Biochemist: The target is a bacterial mycothiol acetyltransferase: MEVDLVIRPAAACDCETIASFNCHLAMESEGRLLDRNVVAGGVARALEHPAYCRYFVAEIQGQVIGQTMITFEWSDWENGLIWWIQSVYIHPDYRRQGYFRKIFEWIVEQVRQDPDAVGLRLYVDRHNQPALATYEKLGMSRMDYLIYELKYKQDGDS

The starting binder is a nanobody, numbered sequentially along its chain: QVQLQESGGGSVQAGGSLKLSCAASGRTDSINVMGWFRQAPGQDREFVATIDKVNLPLYADSVKGRFTISRDNAKNTGYLQMNSLKPEDTAVYYCAAGTNFFSIEAEHYDYWGQGTQVTVSS

Predicted complex (target, then binder):
Amino acid sequence: MEVDLVIRPAAACDCETIASFNCHLAMESEGRLLDRNVVAGGVARALEHPAYCRYFVAEIQGQVIGQTMITFEWSDWENGLIWWIQSVYIHPDYRRQGYFRKIFEWIVEQVRQDPDAVGLRLYVDRHNQPALATYEKLGMSRMDYLIYELKYKQDGDS
Amino acid sequence: QVQLQESGGGSVQAGGSLKLSCAASGRTDSINVMGWFRQAPGQDREFVATIDKVNLPLYADSVKGRFTISRDNAKNTGYLQMNSLKPEDTAVYYCAAGTNFFSIEAEHYDYWGQGTQVTVSS
Repeated sequence: MEVDLVIRPAAACDCETIASFNCHLAMESEGRLLDRNVVAGGVARALEHPAYCRYFVAEIQGQVIGQTMITFEWSDWENGLIWWIQSVYIHPDYRRQGYFRKIFEWIVEQVRQDPDAVGLRLYVDRHNQPALATYEKLGMSRMDYLIYELKYKQDGDS
Repeated sequence: QVQLQESGGGSVQAGGSLKLSCAASGRTDSINVMGWFRQAPGQDREFVATIDKVNLPLYADSVKGRFTISRDNAKNTGYLQMNSLKPEDTAVYYCAAGTNFFSIEAEHYDYWGQGTQVTVSS
């Protein structure tokens, strides 16, 4: 029997770890440098407002090795909540050991057990074939929507 | 209002090991990132390694696998274990601390030590 992964809601004591993971995620995935203190403030505020978003942390033997952030969309047409996976981060030393899949499957099970949940959505790079295949095996379907954005706040000349 | 003091530099033969320490004093609760940079004569200062409050590190490619950065938050001390040293590692090594950014760029570090010499002879 392998060591069990435990996934739980994040608490105030996890704020610094989550902020660190978010900064590493931004650097690794986009080459973006985030202000650690701004991110920590954003995480702290998020923990006080679970109706907007929730963090979950993944632990092995009491060590936090990963996290995911979920946001919620109210669907008045379906009278319920759509869960959005906004991010998943795994500590580099714990990658390629099946923990990403375990975290994702845990989220799917939470959605299935929640009587207010009416769906689960995420964004994925359309060129990420391994991720696309994984989501399809888990029963997800590709939607035909496009994302349009109007930016009000510029973070430099982009 | 943070002071950094390096120790542990010295001379060693190629293939040897050294462990650098960086003790922080003052308003150490503001430190998010501790890092190491180095500068050889006639060259620009070069990133070596950095580590955040939760001990998640980042290394320059030139030292990855040979150097290990760590920090002890209770002692406000950072460490750089340098193994398999090469003559190319000869430089003055500087400890740096930052308050905001987890970065490989020297300009994002607010506090600097005075440096400690590491010399690796062939």

Structural biologist: All the structures and binding effects we discuss are computed, and none is measured.

Biochemist: Binder Leu56, in CDR2, rests against target Phe21, His24, His91 and Pro92. Which way does changing leucine 56 to valine shift affinity?

Structural biologist: Upward, by prediction, so this variant becomes the current lead. Val56 keeps those partners except Phe21. Binder Val54 now meets target Ser20 and Phe21, and its backbone hydrogen-bonds to His91, although binder Asp52 loses Ser20 and His108 loses Leu33. The shorter side chain may let CDR2 settle more snugly.

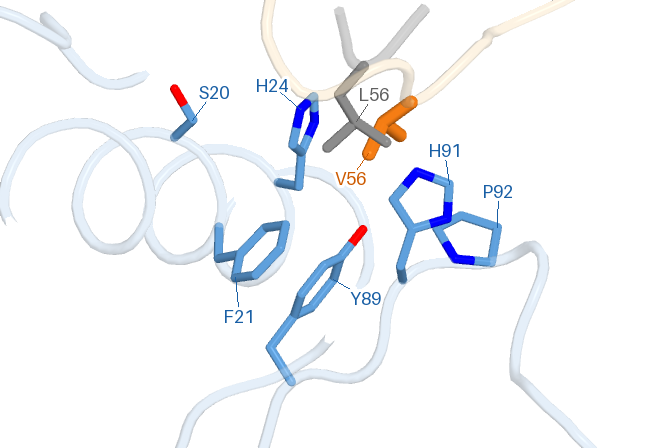
Leucine 56 to valine near target Phe21, His24, His91 and Pro92, with the old side chain gray, the new one orange and target residues blue. Each close-up shows one of several predicted models, with close polar atoms joined by dashes; only those that persist from model to model count as bonds in the text.

Biochemist: In CDR3, Phe101 lies against the target loop of Leu33, Leu34 and Asp35. Does phenylalanine 101 to serine improve or worsen binding?

Structural biologist: It worsens predicted binding greatly, and no reliable complex emerges. Presumably nothing in this variant makes up for the ring's lost packing.

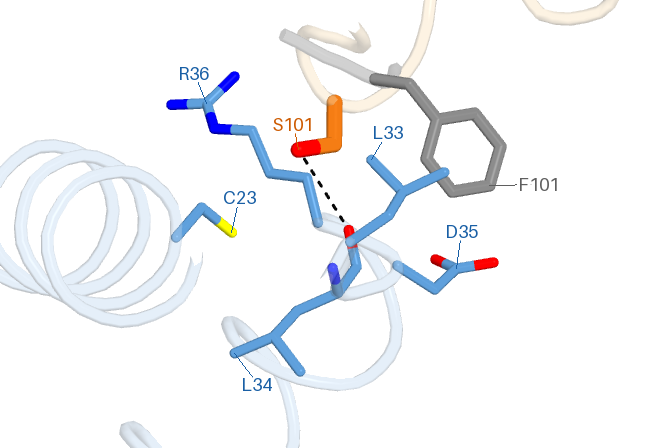
Phenylalanine 101 to serine beside target Leu33, Leu34 and Asp35.

Biochemist: Binder Asn100 hydrogen-bonds to target Asp35 and the backbone of Arg36 and Asn37. Could asparagine 100 to glycine boost binding?

Structural biologist: No, a steep drop is expected, with the binder's placement uncertain. Glycine has no amide side chain to make those bonds and may also loosen CDR3.

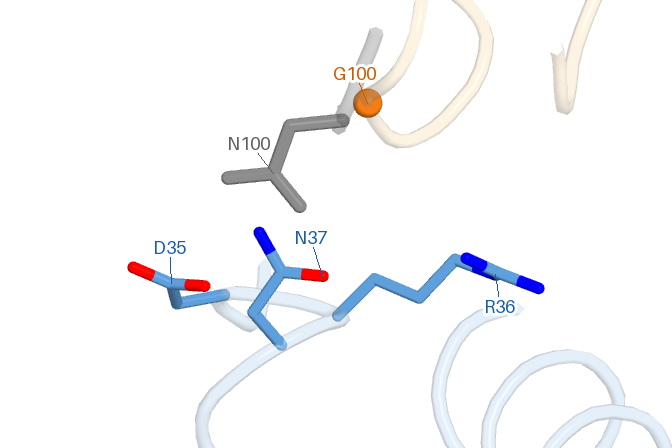
Asparagine 100 to glycine near target Asp35, Arg36 and Asn37.

Biochemist: Next come valine 54 to glycine, phenylalanine 101 to tyrosine and serine 103 to arginine. Val54 touches target Thr17, Ser20, Phe21 and His91, while Phe101 and Ser103 share Leu33. Is my colleague right to expect weaker binding?

Structural biologist: Yes, much weaker in the model, which finds no convincing fit. Glycine removes packing against the target helix, and the other changes may crowd Leu33, but I cannot separate their effects.

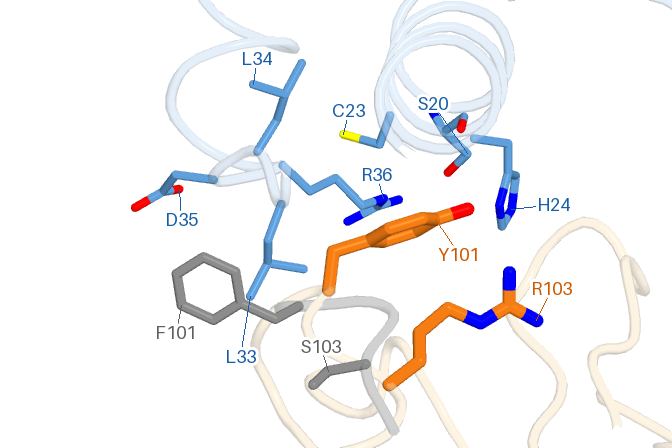
Phenylalanine 101 to tyrosine and serine 103 to arginine near target Leu33, Leu34 and Asp35, overlaid on the earlier pose.

Biochemist: Binder Phe102 leans on target His24. Where does phenylalanine 102 to arginine send affinity?

Structural biologist: Far down, the prediction says, and the binding mode is unresolved. A long, charged side chain probably suits this spot on the helix less well than a nonpolar one.

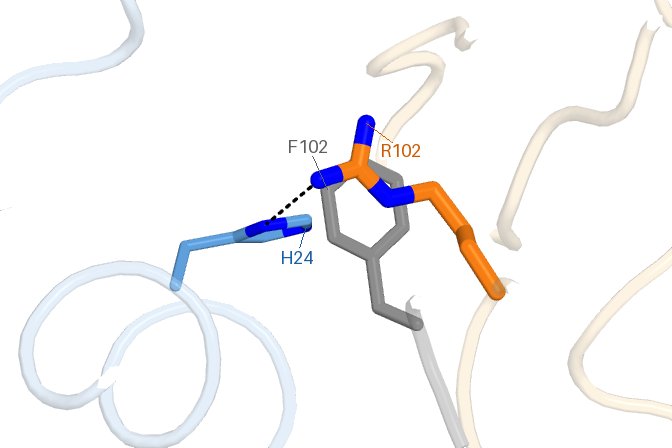
Phenylalanine 102 to arginine beside target His24.

Biochemist: Take asparagine 55 to arginine, valine 56 to aspartate, phenylalanine 101 to leucine and phenylalanine 102 to isoleucine. Asn55's backbone bonds to target His91, Val56 meets His24, His91 and Pro92, and the rings cover the Leu33 loop and His24. Better or worse?

Structural biologist: Much worse, as computed, with no trustworthy arrangement. Burying aspartate where valine packs could be costly, though any of the changes may contribute.

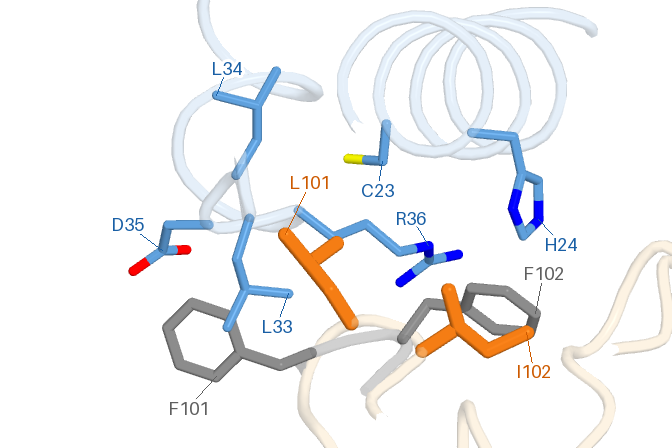
Phenylalanine 101 to leucine and phenylalanine 102 to isoleucine near target His24 and Leu33, superimposed on the earlier pose.

Biochemist: Could valine 54 to histidine, valine 56 to threonine, asparagine 100 to histidine and phenylalanine 101 to tyrosine strengthen binding? The valines pack around target Ser20 and His24, and the other two hold the loop around Asp35.

Structural biologist: No, predicted binding falls sharply, and the model cannot place the binder. Both valine sites become more polar and Asn100's amide disappears, so both CDRs may lose their grip.

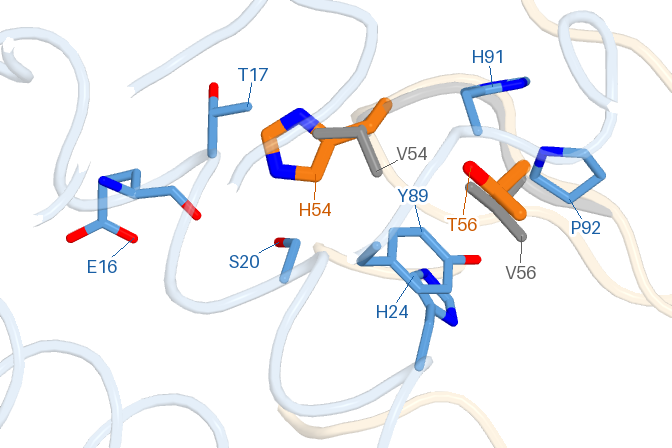
Valine 54 to histidine and valine 56 to threonine near target Ser20, His24 and His91, laid onto the earlier pose.

Biochemist: My colleague expects poorer binding from lysine 53 to threonine, asparagine 100 to serine and serine 103 to alanine. Lys53 sits near the target's similarly charged Arg36, Asn100 bonds around Asp35, and Ser103 touches Leu33. Your opinion?

Structural biologist: The prediction agrees, by a wide margin, and yields no dependable complex. Removing a repulsion should help, but serine may be too short to replace Asn100's bonds. This variant does not isolate that effect.

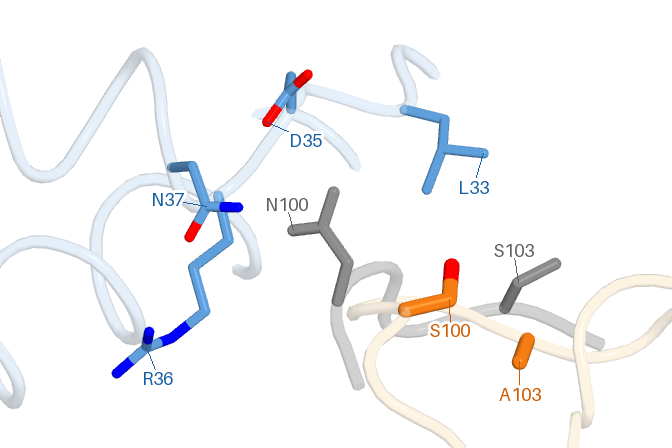
Asparagine 100 to serine and serine 103 to alanine near target Leu33, Asp35 and Arg36.

Biochemist: Now leucine 58 to phenylalanine, phenylalanine 101 to serine and phenylalanine 102 to valine. Leu58 has no steady partner, while the rings lie on the target's Leu33 loop and His24. Which way does affinity move?

Structural biologist: Computed affinity rises, and this becomes the current lead. Phe58 reaches target Met27 and Glu28, and Val102 meets His24 and Met27. Ser101 sits against Cys23 and hydrogen-bonds to the backbone of Leu34 and Arg36. Binder Asp52 regains Ser20, and Val56 adds Phe21 and a backbone bond to His24, while Val54's packing recedes. The same serine fares badly alone, so its value seems to depend on its companions. Perhaps smaller CDR3 residues allow a closer approach while Phe58 supplies fresh packing.

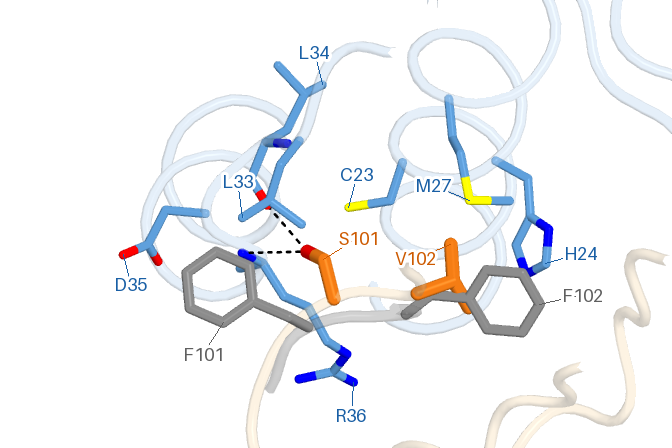
Phenylalanine 101 to serine and phenylalanine 102 to valine near target Cys23, His24, Met27 and Leu34.

Biochemist: Do valine 54 to leucine, valine 102 to isoleucine and histidine 108 to phenylalanine help or hurt? Val54 only grazes target Glu16, Thr17 and Ser20, Val102 meets His24 and Met27, and His108 touches Leu33.

Structural biologist: They hurt predicted binding badly. Yet Leu54 packs against Glu16 and Thr17, and Ile102 and Phe108 keep their predecessors' partners. The contacts do not explain the loss.

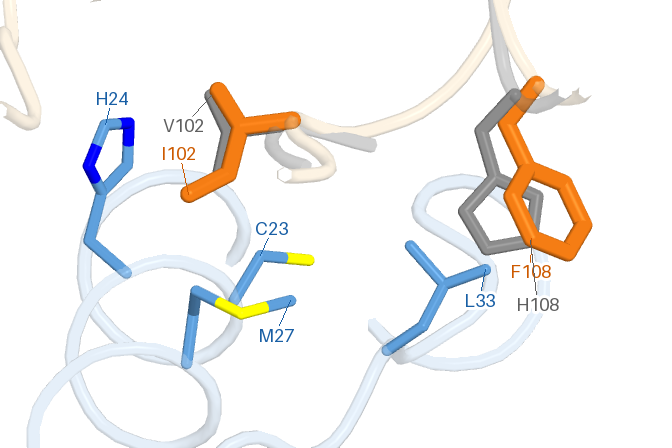
Valine 102 to isoleucine and histidine 108 to phenylalanine near target His24, Met27 and Leu33.

Biochemist: Might aspartate 52 to asparagine, asparagine 55 to threonine, valine 56 to methionine and proline 57 to isoleucine boost binding? Asp52 bonds to target Ser20 and His24, Asn55's backbone to His91. Val56 nestles among Phe21, His24 and Tyr89, and Pro57 against His91 and Pro92.

Structural biologist: No, a large loss is expected, with no settled pose. Losing aspartate's charge, lengthening residue 56 or giving up proline's rigidity could each disturb CDR2.

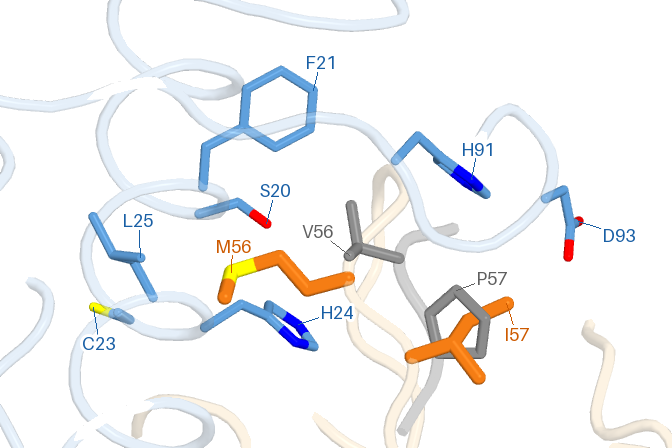
Valine 56 to methionine and proline 57 to isoleucine near target Phe21, His24 and His91, overlaid on the earlier pose.

Biochemist: My colleague thinks aspartate 52 to glutamate, phenylalanine 58 to glutamine, serine 103 to phenylalanine and isoleucine 104 to valine weaken binding. Asp52 holds target Ser20 and His24, and Phe58 covers Met27 and Glu28. The other two brush Met27, with Ser103 also near Leu33. True?

Structural biologist: Yes, the modelled loss is severe, and the binder's position is unclear. Glutamate may overshoot aspartate's partners, and glutamine gives up the ring on Met27, but neither is tested alone.

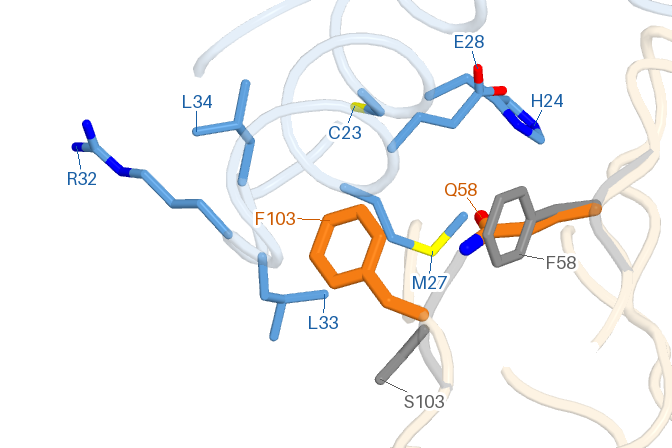
Phenylalanine 58 to glutamine and serine 103 to phenylalanine near target Met27, Glu28 and Leu33, superimposed on the earlier pose.

Biochemist: Binder Asn55 bonds through its backbone to target His91. In which direction does asparagine 55 to glycine shift affinity?

Structural biologist: Neither; predicted affinity is about level, so the current lead stays. Gly55 keeps the bond, and binder Val54 gains packing on target Thr17 and Ser20. The asparagine side chain seems dispensable, since the backbone does the work.

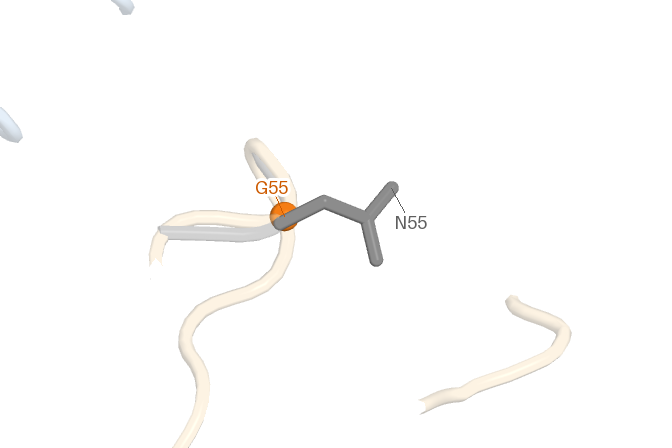
Asparagine 55 to glycine, with no target residue close enough to draw.

Biochemist: Consider serine 30 to aspartate in CDR1, lysine 53 to arginine, asparagine 55 to glycine and histidine 108 to aspartate. Ser30 has no regular partner, Lys53 skims target Glu16, Asn55 bonds to His91, and His108 touches Leu33. Does binding improve or worsen?

Structural biologist: It improves in the prediction, making this the current lead. Asp30 just reaches target Arg36, Gly55 keeps its bond, and Asp108 only brushes Leu33. Binder Val54 packs on Thr17 and Ser20, while Pro57 loses His91. Arg53 lies near Arg36, a like-charge pairing that Asp30 might offset. Glycine alone looks neutral, so the gain probably needs something from the other changes, but the contacts do not say which.

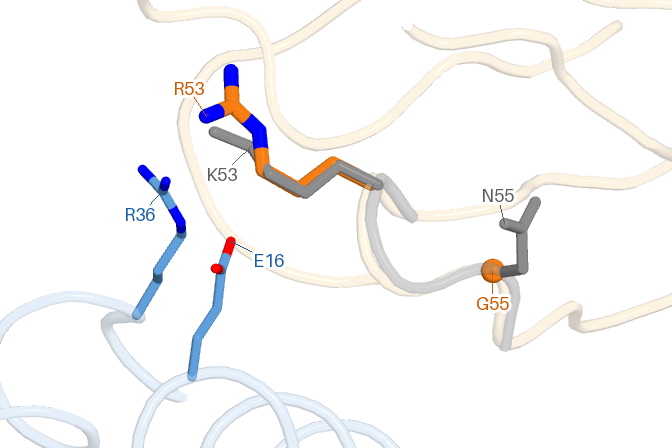
Lysine 53 to arginine and asparagine 55 to glycine, with target Glu16 and Arg36.

Biochemist: Could aspartate 52 to tyrosine, serine 101 to glycine and valine 102 to alanine tighten binding? Asp52 bonds to target Ser20 and His24, Ser101 meets Cys23 and Leu34's backbone, and Val102 packs on His24 and Met27.

Structural biologist: No, computed binding is far weaker, without a credible complex. Tyrosine may be too bulky for aspartate's place, while the other changes remove a hydroxyl and trim nonpolar surface.

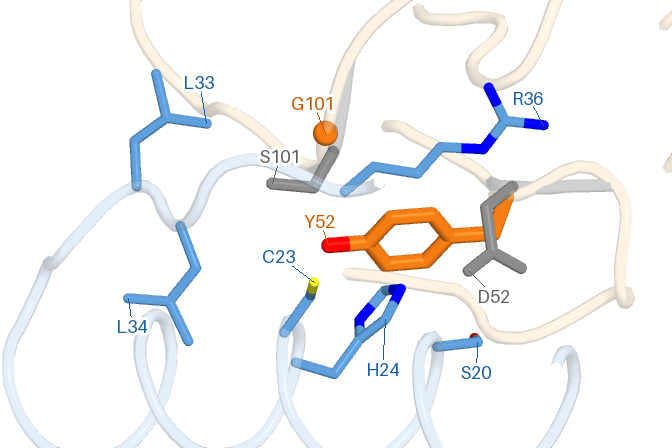
Aspartate 52 to tyrosine and serine 101 to glycine near target Ser20, Cys23, His24 and Leu34, laid onto the earlier pose.

Biochemist: My colleague predicts poorer binding with valine 54 to isoleucine, proline 57 to histidine and phenylalanine 58 to tyrosine. Val54 packs on target Glu16, Thr17 and Ser20, Pro57 on Pro92, and Phe58 on Met27 and Glu28. Do you agree?

Structural biologist: Yes, it is expected to be much poorer, and no firm pose appears. Every change adds bulk, so CDR2 may no longer fit, though I cannot blame any single one.

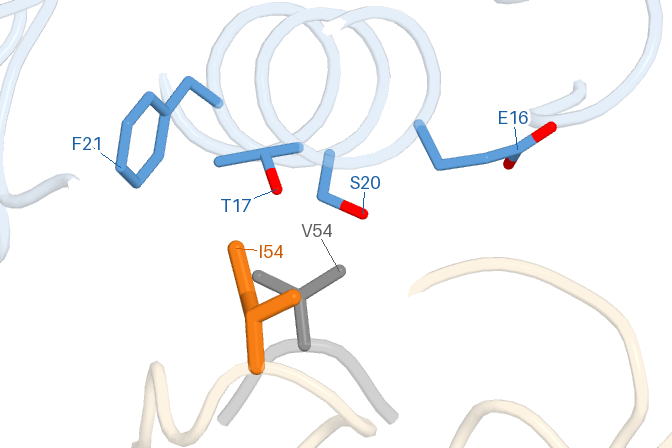
Valine 54 to isoleucine near target Glu16, Thr17, Ser20 and Phe21.

Biochemist: Which design comes out best overall?

Structural biologist: The current lead, carrying Asp30, Arg53, Gly55, Val56, Phe58, Ser101, Val102 and Asp108. It is predicted to bind far better than the starting nanobody, with a confidently modelled interface: QVQLQESGGGSVQAGGSLKLSCAASGRTDDINVMGWFRQAPGQDREFVATIDRVGVPFYADSVKGRFTISRDNAKNTGYLQMNSLKPEDTAVYYCAAGTNSVSIEAEDYDYWGQGTQVTVSS

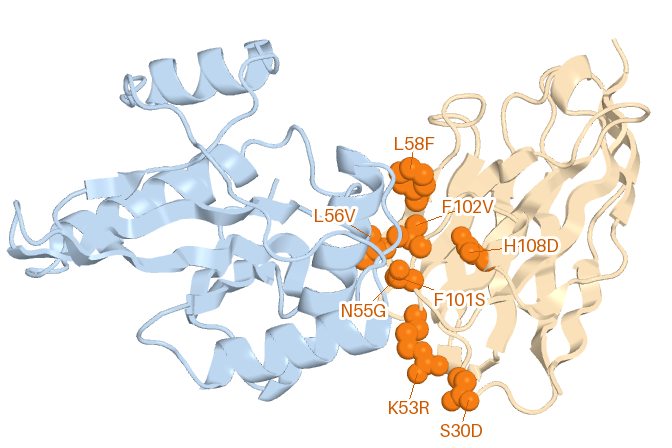
The whole final complex, with the target pale blue, the binder pale orange and side chains that differ from the start as orange spheres.

Biochemist: So what does this target want from a binder?

Structural biologist: The predictions favor close packing along the target helix from Glu16 to Glu28, with hydrogen bonds there and to the nearby loops. In CDR2, that means Asp52 bonding to target Ser20 and His24, compact valines at 54 and 56, Pro57 against Pro92, and Phe58 over Met27 and Glu28. Position 55 needs its backbone more than its side chain.

In CDR3, they favor Asn100 and Ser101 bonding to the target backbone at Arg36 and Leu34, and nonpolar Val102 against His24 and Met27. Serine at 101 is favored only in the company of Phe58 and Val102.

They argue against removing Asn100's amide or putting arginine at 102. Replacing Asp52 and enlarging residues 54, 56 or 57 also look risky, although that evidence comes largely from combined changes.